Side chain changes in a minibinder against a DUF6471 protein

A phenylalanine, its large nonpolar ring carried on a helix, marks the site studied here on a DUF6471 domain-containing protein from Burkholderiales. Its designed partner is a 92-residue minibinder. Every structure and binding effect described is computed, not measured.

Target sequence: MNPRQFYEARAKSIVKEVRETKDISYKELARRLEATGVTVDVQVLINRINQGKFSFAFALQLLAVMGVEHLEIPQQQAPLKAPGAKKLAR

Starting binder, the current lead at the outset: PTAVEKDLRKQMSALMDLMNDPAAAPDGKVTFDIPKASLEEFFKAANIIHNMFLGPYEEYEGYEDFIYIDPDYADELSEEELKELLAKKAKQ

Predicted starting complex, target first:
Amino acid sequence: MNPRQFYEARAKSIVKEVRETKDISYKELARRLEATGVTVDVQVLINRINQGKFSFAFALQLLAVMGVEHLEIPQQQAPLKAPGAKKLAR
Amino acid sequence: PTAVEKDLRKQMSALMDLMNDPAAAPDGKVTFDIPKASLEEFFKAANIIHNMFLGPYEEYEGYEDFIYIDPDYADELSEEELKELLAKKAKQ
């Protein structure tokens, strides 16, 4: 799996999970986007979300209007061993 | 570059590094903070960062013609709205 496919799959899952967890209807999501100046038909919005084929900017826009300020993105697979070193500023 | 752009760049770079080395993520998670900024500044910075790390986004031209019936959306609709949606799909 290439990095683009991985990120597209993660973005789709995150957007869908946030909408479901916060109980935001598709009509309400579309209304919030319109308030920020983004006009999109509800069915087009649904198609984009379900296909996972949207820009990073669009993904962030969706998350912002749903009130997300912090994301934890699960990795696809946990390492077989404990992390060898912390990622520090280098 | 703006402060928002620098912040997004730093966070996206860390995300890409952790993807290339999964052992670097202590809890198997990668964190990402959506910066607080004006909507215009935020979206401009996000597009720049997207192009930098993922390449230019290409939108598929035909996907606005496809009708997927999402069960949650169907539950939001009145009976008349649902009939209209089903009729549109049948014409596909």

Following p.Glu59Ser, how does the binder compare with the current lead?

Result: It is predicted to bind comparably, so the lead stays. The starting design has no reliably modelled pose, leaving its contacts unknown. In the variant, the binder's loop residue Ser59 makes no lasting contact with the target.

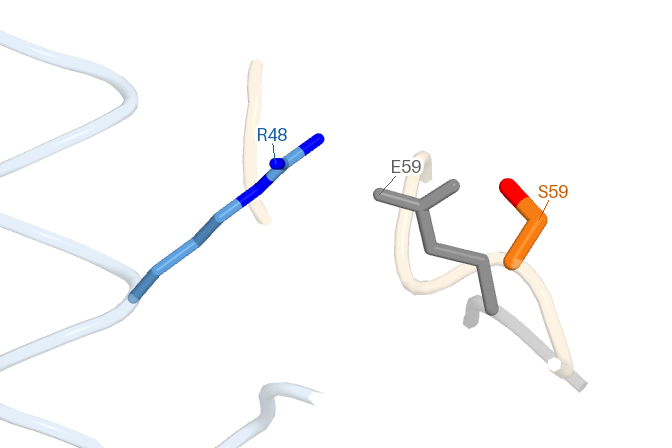
The p.Glu59Ser change with target Arg48, showing the old side chain in gray, the new one in orange and the target in blue. In every panel, a dashed line is a polar contact in that particular model; some don't hold up in repeat predictions, and the text doesn't count them.

What is the predicted effect of p.Thr31Gln on binding?

Result: Neutral, and the change is dropped. Gln31, a longer polar side chain on the binder's first strand, only grazes target His70, Leu71 and Glu72.

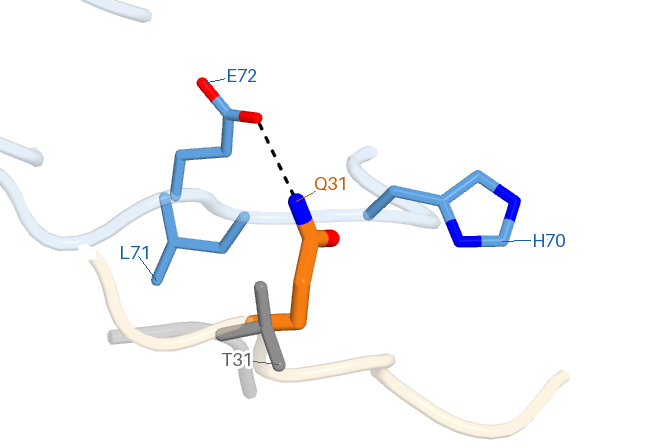
The p.Thr31Gln change beside target His70, Leu71 and Glu72.

Should I expect p.Leu54Met to boost binding?

Result: No, expect about the same. Met54, in the binder's second helix, rests against target Arg4. One nonpolar side chain replaces another of similar size, and the lead stands.

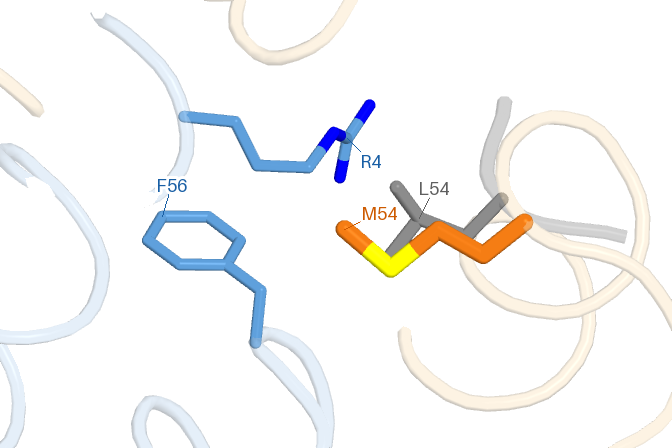
The p.Leu54Met change with target Arg4 and Phe56, the old binder laid onto the new pose.

How does binding with p.Leu18Phe compare with the current lead's?

Result: It is predicted to be better, and this variant becomes the lead. Phe18, in the binder's first helix, lies against target Pro74 and Gln75. Aromatic rings often stack well on proline, which may explain the gain.

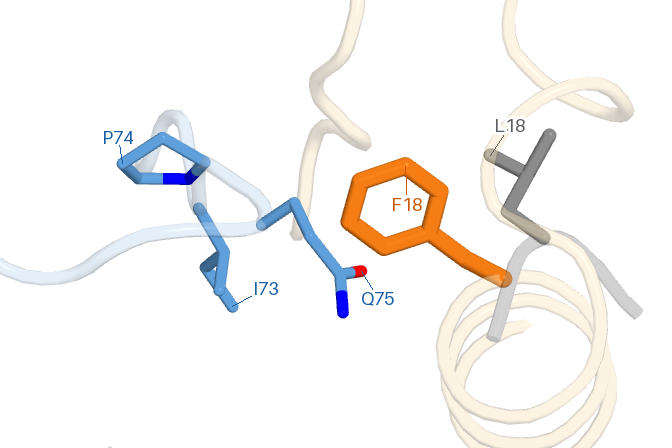
The p.Leu18Phe change beside target Ile73, Pro74 and Gln75.

What is the computed effect of p.Phe42Leu?

Result: Positive, so it joins Phe18 in the lead. Neither side chain at this position in the binder's second helix steadily touches the target. Elsewhere, binder Ile34, Phe43 and Tyr60 lose their packing on target Glu69, Val38 and Arg4, respectively. The contacts do not explain the gain.

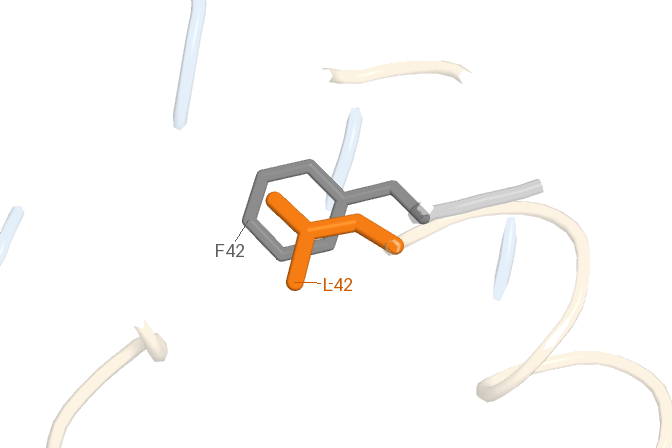
The p.Phe42Leu change, with no target residue near enough to draw.

Is p.Phe32Tyr likely to strengthen binding?

Result: No, expect a decline. Phe32, on the binder's first strand, nestles against target Phe56, Leu60 and Leu71. Tyrosine keeps the backbone hydrogen bond with Leu71 but stops packing on it. Its hydroxyl probably suits this oily patch poorly, and Phe32 stays.

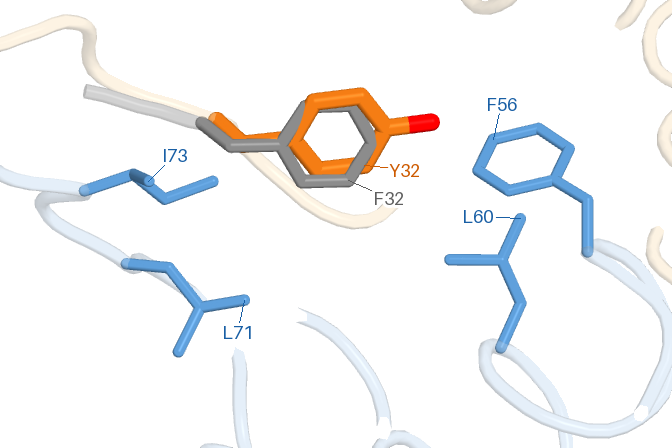
The p.Phe32Tyr change among target Phe56, Leu60, Leu71 and Ile73.

After p.Met16His, how does the binder measure up to the current lead?

Result: It is predicted to bind worse. Met16, in the binder's first helix, covers target Pro3 and Phe6, whereas histidine keeps only Pro3. A flexible nonpolar chain seems to fit better than a polar ring. Although binder Glu64 gains a salt bridge with target Arg48, the change is dropped.

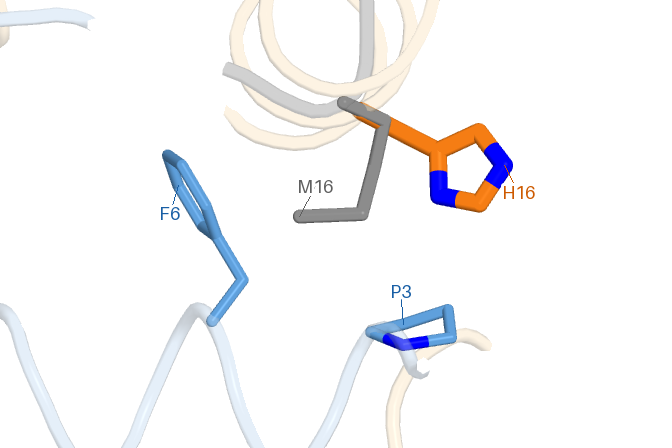
The p.Met16His change beside target Pro3 and Phe6.

What is the modelled effect of p.Leu15Tyr on binding?

Result: Negative, so the lead stands. Leu15, in the binder's first helix, only brushes target Phe6 and Ile73. Tyrosine packs against both, but neighboring binder Met16 loses Phe6. The larger ring may gain its contact at its neighbor's expense.

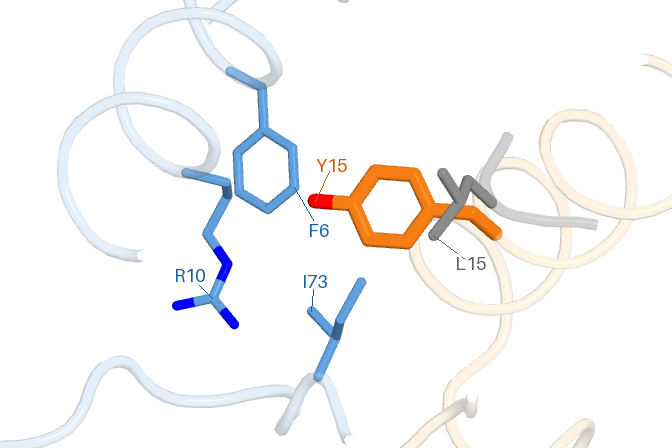
The p.Leu15Tyr change with target Phe6, Arg10 and Ile73.

Should I expect tighter binding from p.Tyr63Trp?

Result: No, expect little difference. This binder loop residue trades packing on target Val44 for packing on Gln51 and a backbone hydrogen bond to Asn47. Binder Val30 and Ile34 also stop packing on target Ile73 and Val68, respectively. Gains and losses may cancel, and Tyr63 stays.

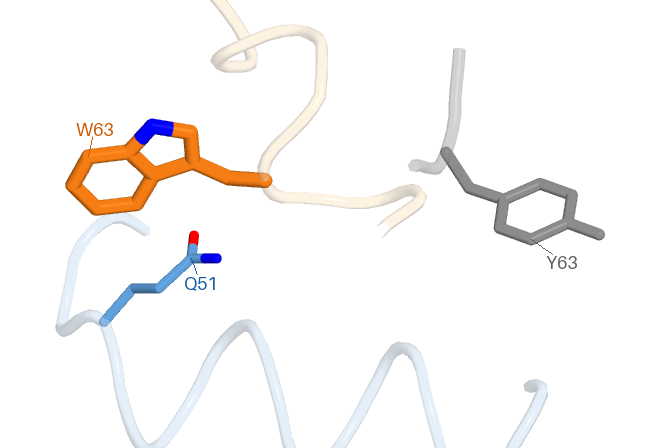
The p.Tyr63Trp change with target Gln51, the old binder laid onto the new pose.

Following p.Ala46Ile, how does the variant compare with the current lead?

Result: Its predicted binding is worse, and it is set aside. Ala46, in the binder's second helix, sits against target Phe56 and Ala57, while isoleucine meets Ala57, Leu60 and Gln61. Binder Leu15 gains contacts with target Tyr7 and Phe56, but binder Leu8, Met16 and Phe32 lose target Leu60, Phe6 and Phe56, respectively. The branched side chain appears to shift the surrounding interface.

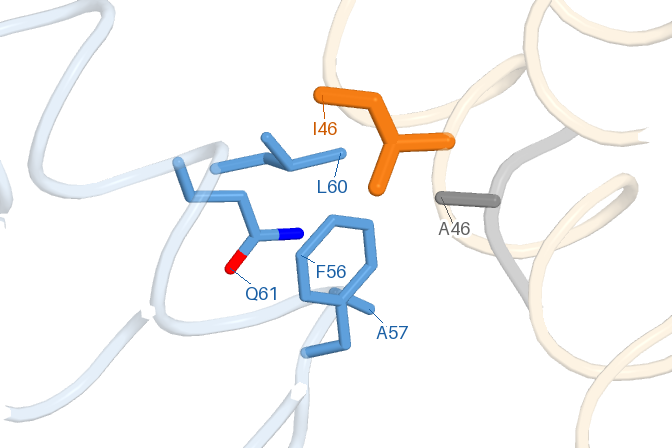
The p.Ala46Ile change against target Phe56, Ala57, Leu60 and Gln61.

Briefly, what is the predicted effect of p.Phe43Tyr?

Result: Strongly negative. Phe43, in the binder's second helix, leans on target Ala57 and Gln61. With tyrosine, the binder cannot be placed reliably. There may be no room or partner for the hydroxyl, and Phe43 is retained.

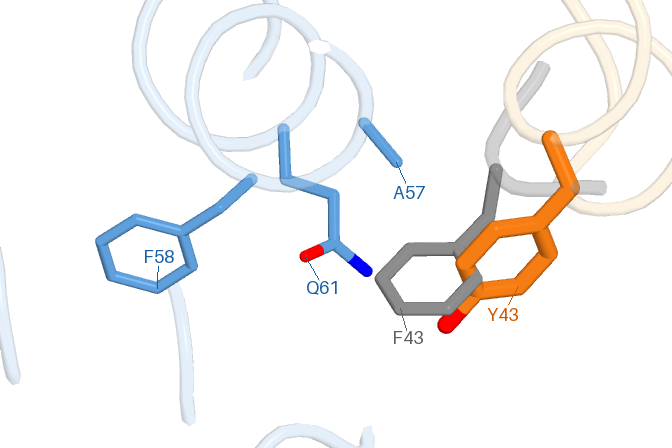
The p.Phe43Tyr change with target Ala57, Phe58 and Gln61.

Can I expect a boost from p.Leu54His?

Result: No, expect a steep decline. Binder Leu54 packs against target Pro3 and Tyr7 and makes a backbone hydrogen bond to Arg4, while histidine merely rests on Arg4. Binder Met12 and Tyr60 gain packing, but binder Met16 loses target Phe6, and binder Ile49 and His50 lose contacts with target Phe56. A polar ring seems a poor match for this patch, so Leu54 stays.

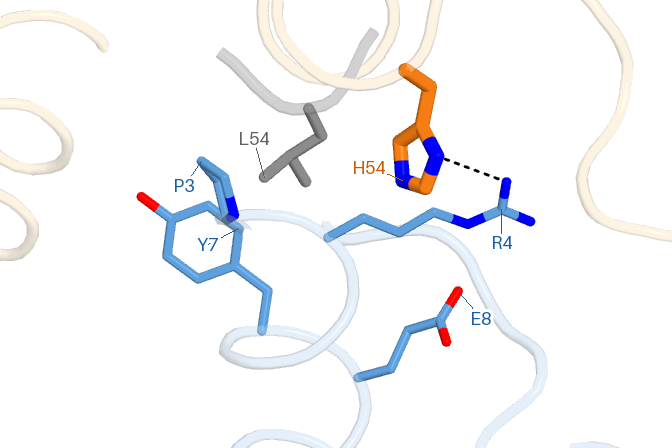
The p.Leu54His change near target Pro3, Arg4, Tyr7 and Glu8.

With p.Tyr60Asn, how does the binder fare against the current lead?

Result: It is modelled to bind worse and is not kept. The binder's loop residue Tyr60 only skims target Lys53, and asparagine finds no steady partner. The cost may lie elsewhere. Despite new packing by binder Asp33 and Phe66, binder Met16 and Val30 lose theirs on target Phe6 and Ile73, and binder Lys83 nears the like charge of target Lys12.

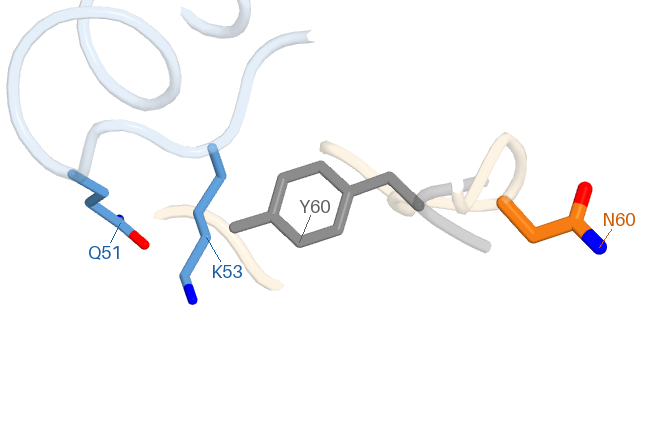
The p.Tyr60Asn change with target Gln51 and Lys53.

What is the computed effect of p.Ala46Glu?

Result: Negative, and the lead stands. Binder Glu46 keeps alanine's packing on target Phe56 and Ala57 and adds a hydrogen bond to the Ala57 backbone. Binder Met12 and Ile34 gain packing, while binder Met16, Val30 and Thr31 lose it on target Phe6, Ile73 and His70. As with isoleucine, extra bulk may disturb the fit.

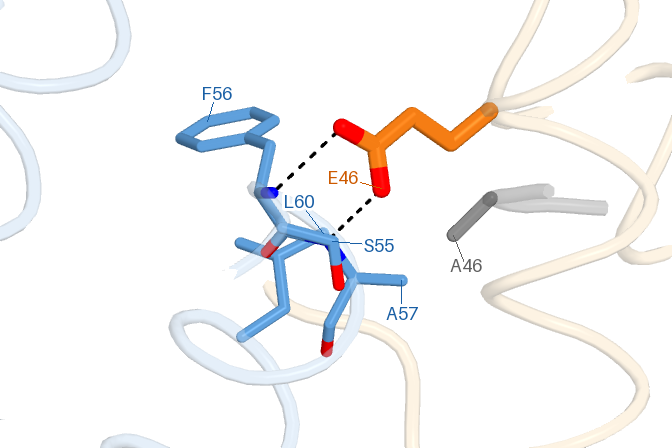
The p.Ala46Glu change beside target Ser55, Phe56, Ala57 and Leu60.

Should I expect p.Gly28Leu to improve binding?

Result: No, expect a large drop. Gly28, in a binder loop, forms a backbone-to-backbone hydrogen bond with target Gln75, and the leucine variant has no dependable pose. Glycine allows backbone shapes that other residues resist, which this loop may need. Gly28 stays.

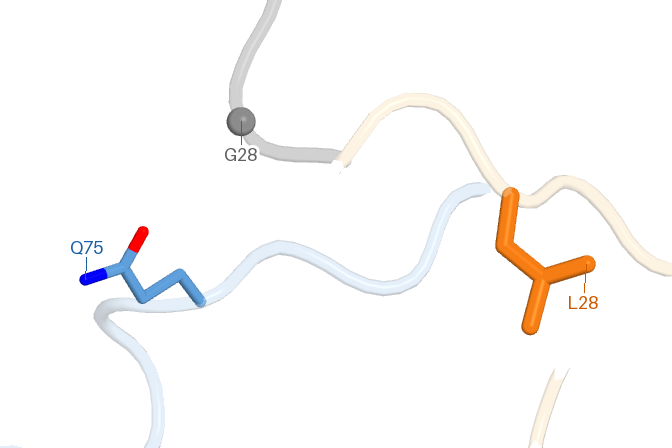
The p.Gly28Leu change with target Gln75, the variant laid onto the earlier design's pose.

After p.Leu54Phe, how does binding compare with the current lead's?

Result: It is predicted to be comparable, so the lead is unchanged. Binder Phe54 preserves leucine's packing on target Pro3 and Tyr7 and its backbone hydrogen bond to Arg4, although binder Gly28 loses its bond to target Gln75 and binder Val30 its packing on target Ile73. The position appears to accept several nonpolar shapes.

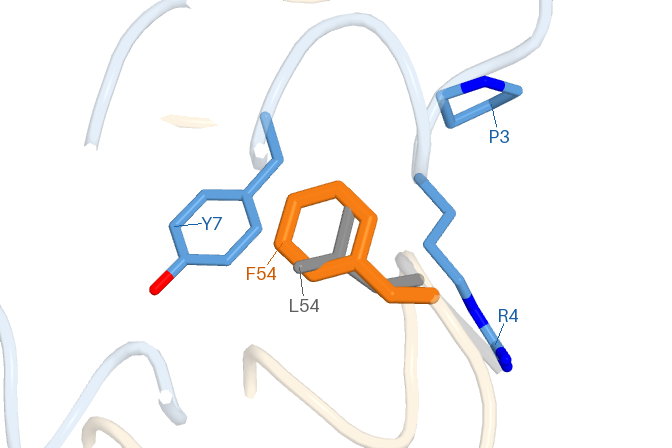
The p.Leu54Phe change beside target Pro3, Arg4 and Tyr7.

In short, what is the expected effect of p.Lys29Trp?

Result: Strongly negative. Lys29, on the binder's first strand, lies along target Glu72 and forms a salt bridge with it. With tryptophan, no trustworthy pose emerges. The lost charge, the added bulk or both may be responsible, and Lys29 stays.

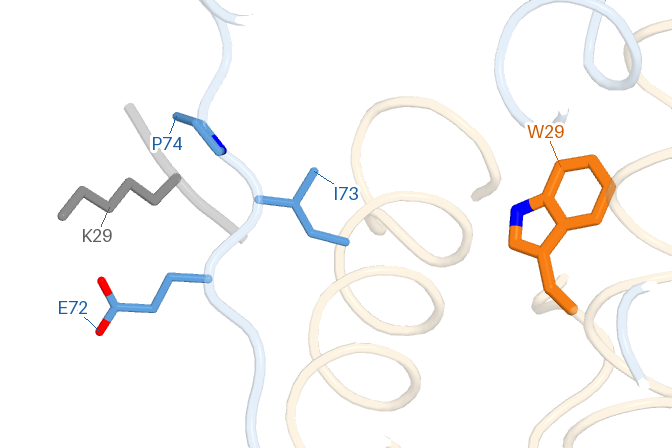
The p.Lys29Trp change with target Glu72, Ile73 and Pro74, the variant laid onto the earlier design's pose.

Is p.Ala46Gly likely to boost binding?

Result: Yes, a large boost is predicted, and this variant becomes the lead. Where binder Ala46 packs against target Phe56 and Ala57, glycine only brushes those residues and Leu60. Binder Ile34 gains packing on target Glu69, and binder Leu39 gains packing on target Val38 and a backbone hydrogen bond to Gln61. Removing the methyl group probably lets the helix settle closer, which also fits the declines with isoleucine and glutamate.

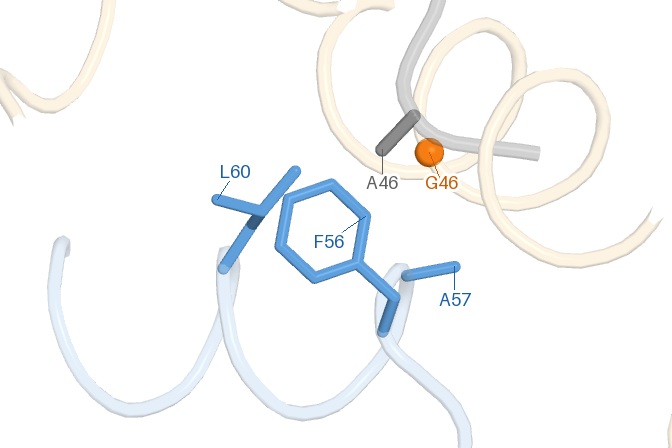
The p.Ala46Gly change beside target Phe56, Ala57 and Leu60.

The best design overall carries p.Leu18Phe + p.Phe42Leu + p.Ala46Gly. It has a confidently modelled interface and is predicted to bind far better than the start.

Final sequence: PTAVEKDLRKQMSALMDFMNDPAAAPDGKVTFDIPKASLEELFKAGNIIHNMFLGPYEEYEGYEDFIYIDPDYADELSEEELKELLAKKAKQ

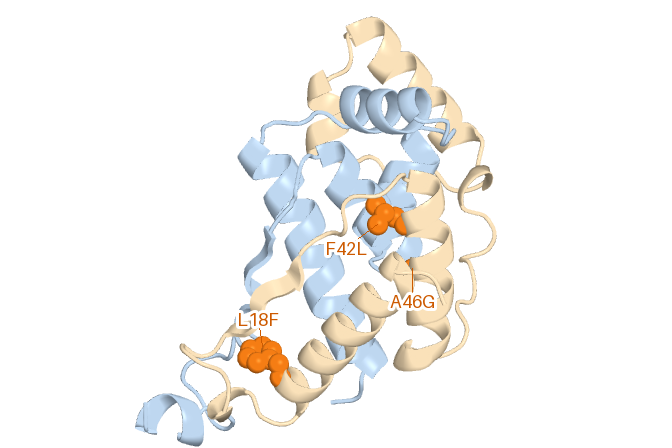
The whole final complex, with the target pale blue, the binder pale orange and side chains that differ from the start as orange spheres.

What does this target want from a binder?

The predictions favor nonpolar cover for target Phe56, supplied by binder Leu8, Met12, Phe32 and Ile49, with glycine at binder position 46 and phenylalanine at 43 facing the same target helix. They also favor binder Phe18 against target Pro74, binder Met16 against target Pro3 and Phe6, and leucine or phenylalanine at binder position 54 against target Pro3 and Tyr7. Binder Leu42 is preferred without any steady contact.

Polar contacts complete the modelled interface. Binder Gly28, Val30, Phe32 and Ile34 pair their backbones with target Gln75, Ile73, Leu71 and Glu69, while binder Lys29 offers a positive charge to target Glu72. Binder Glu59, Asp72 and Glu81 form salt bridges with target Arg48, Arg19 and Lys27, though no variant shows that these are needed.

On the binder, the predictions argue against bulk at position 46, tyrosine at 15, 32 or 43, histidine at 16 or 54, asparagine at 60, and large nonpolar replacements for Gly28 or Lys29. They favor a good fit across the whole interface over extra contact at any single position.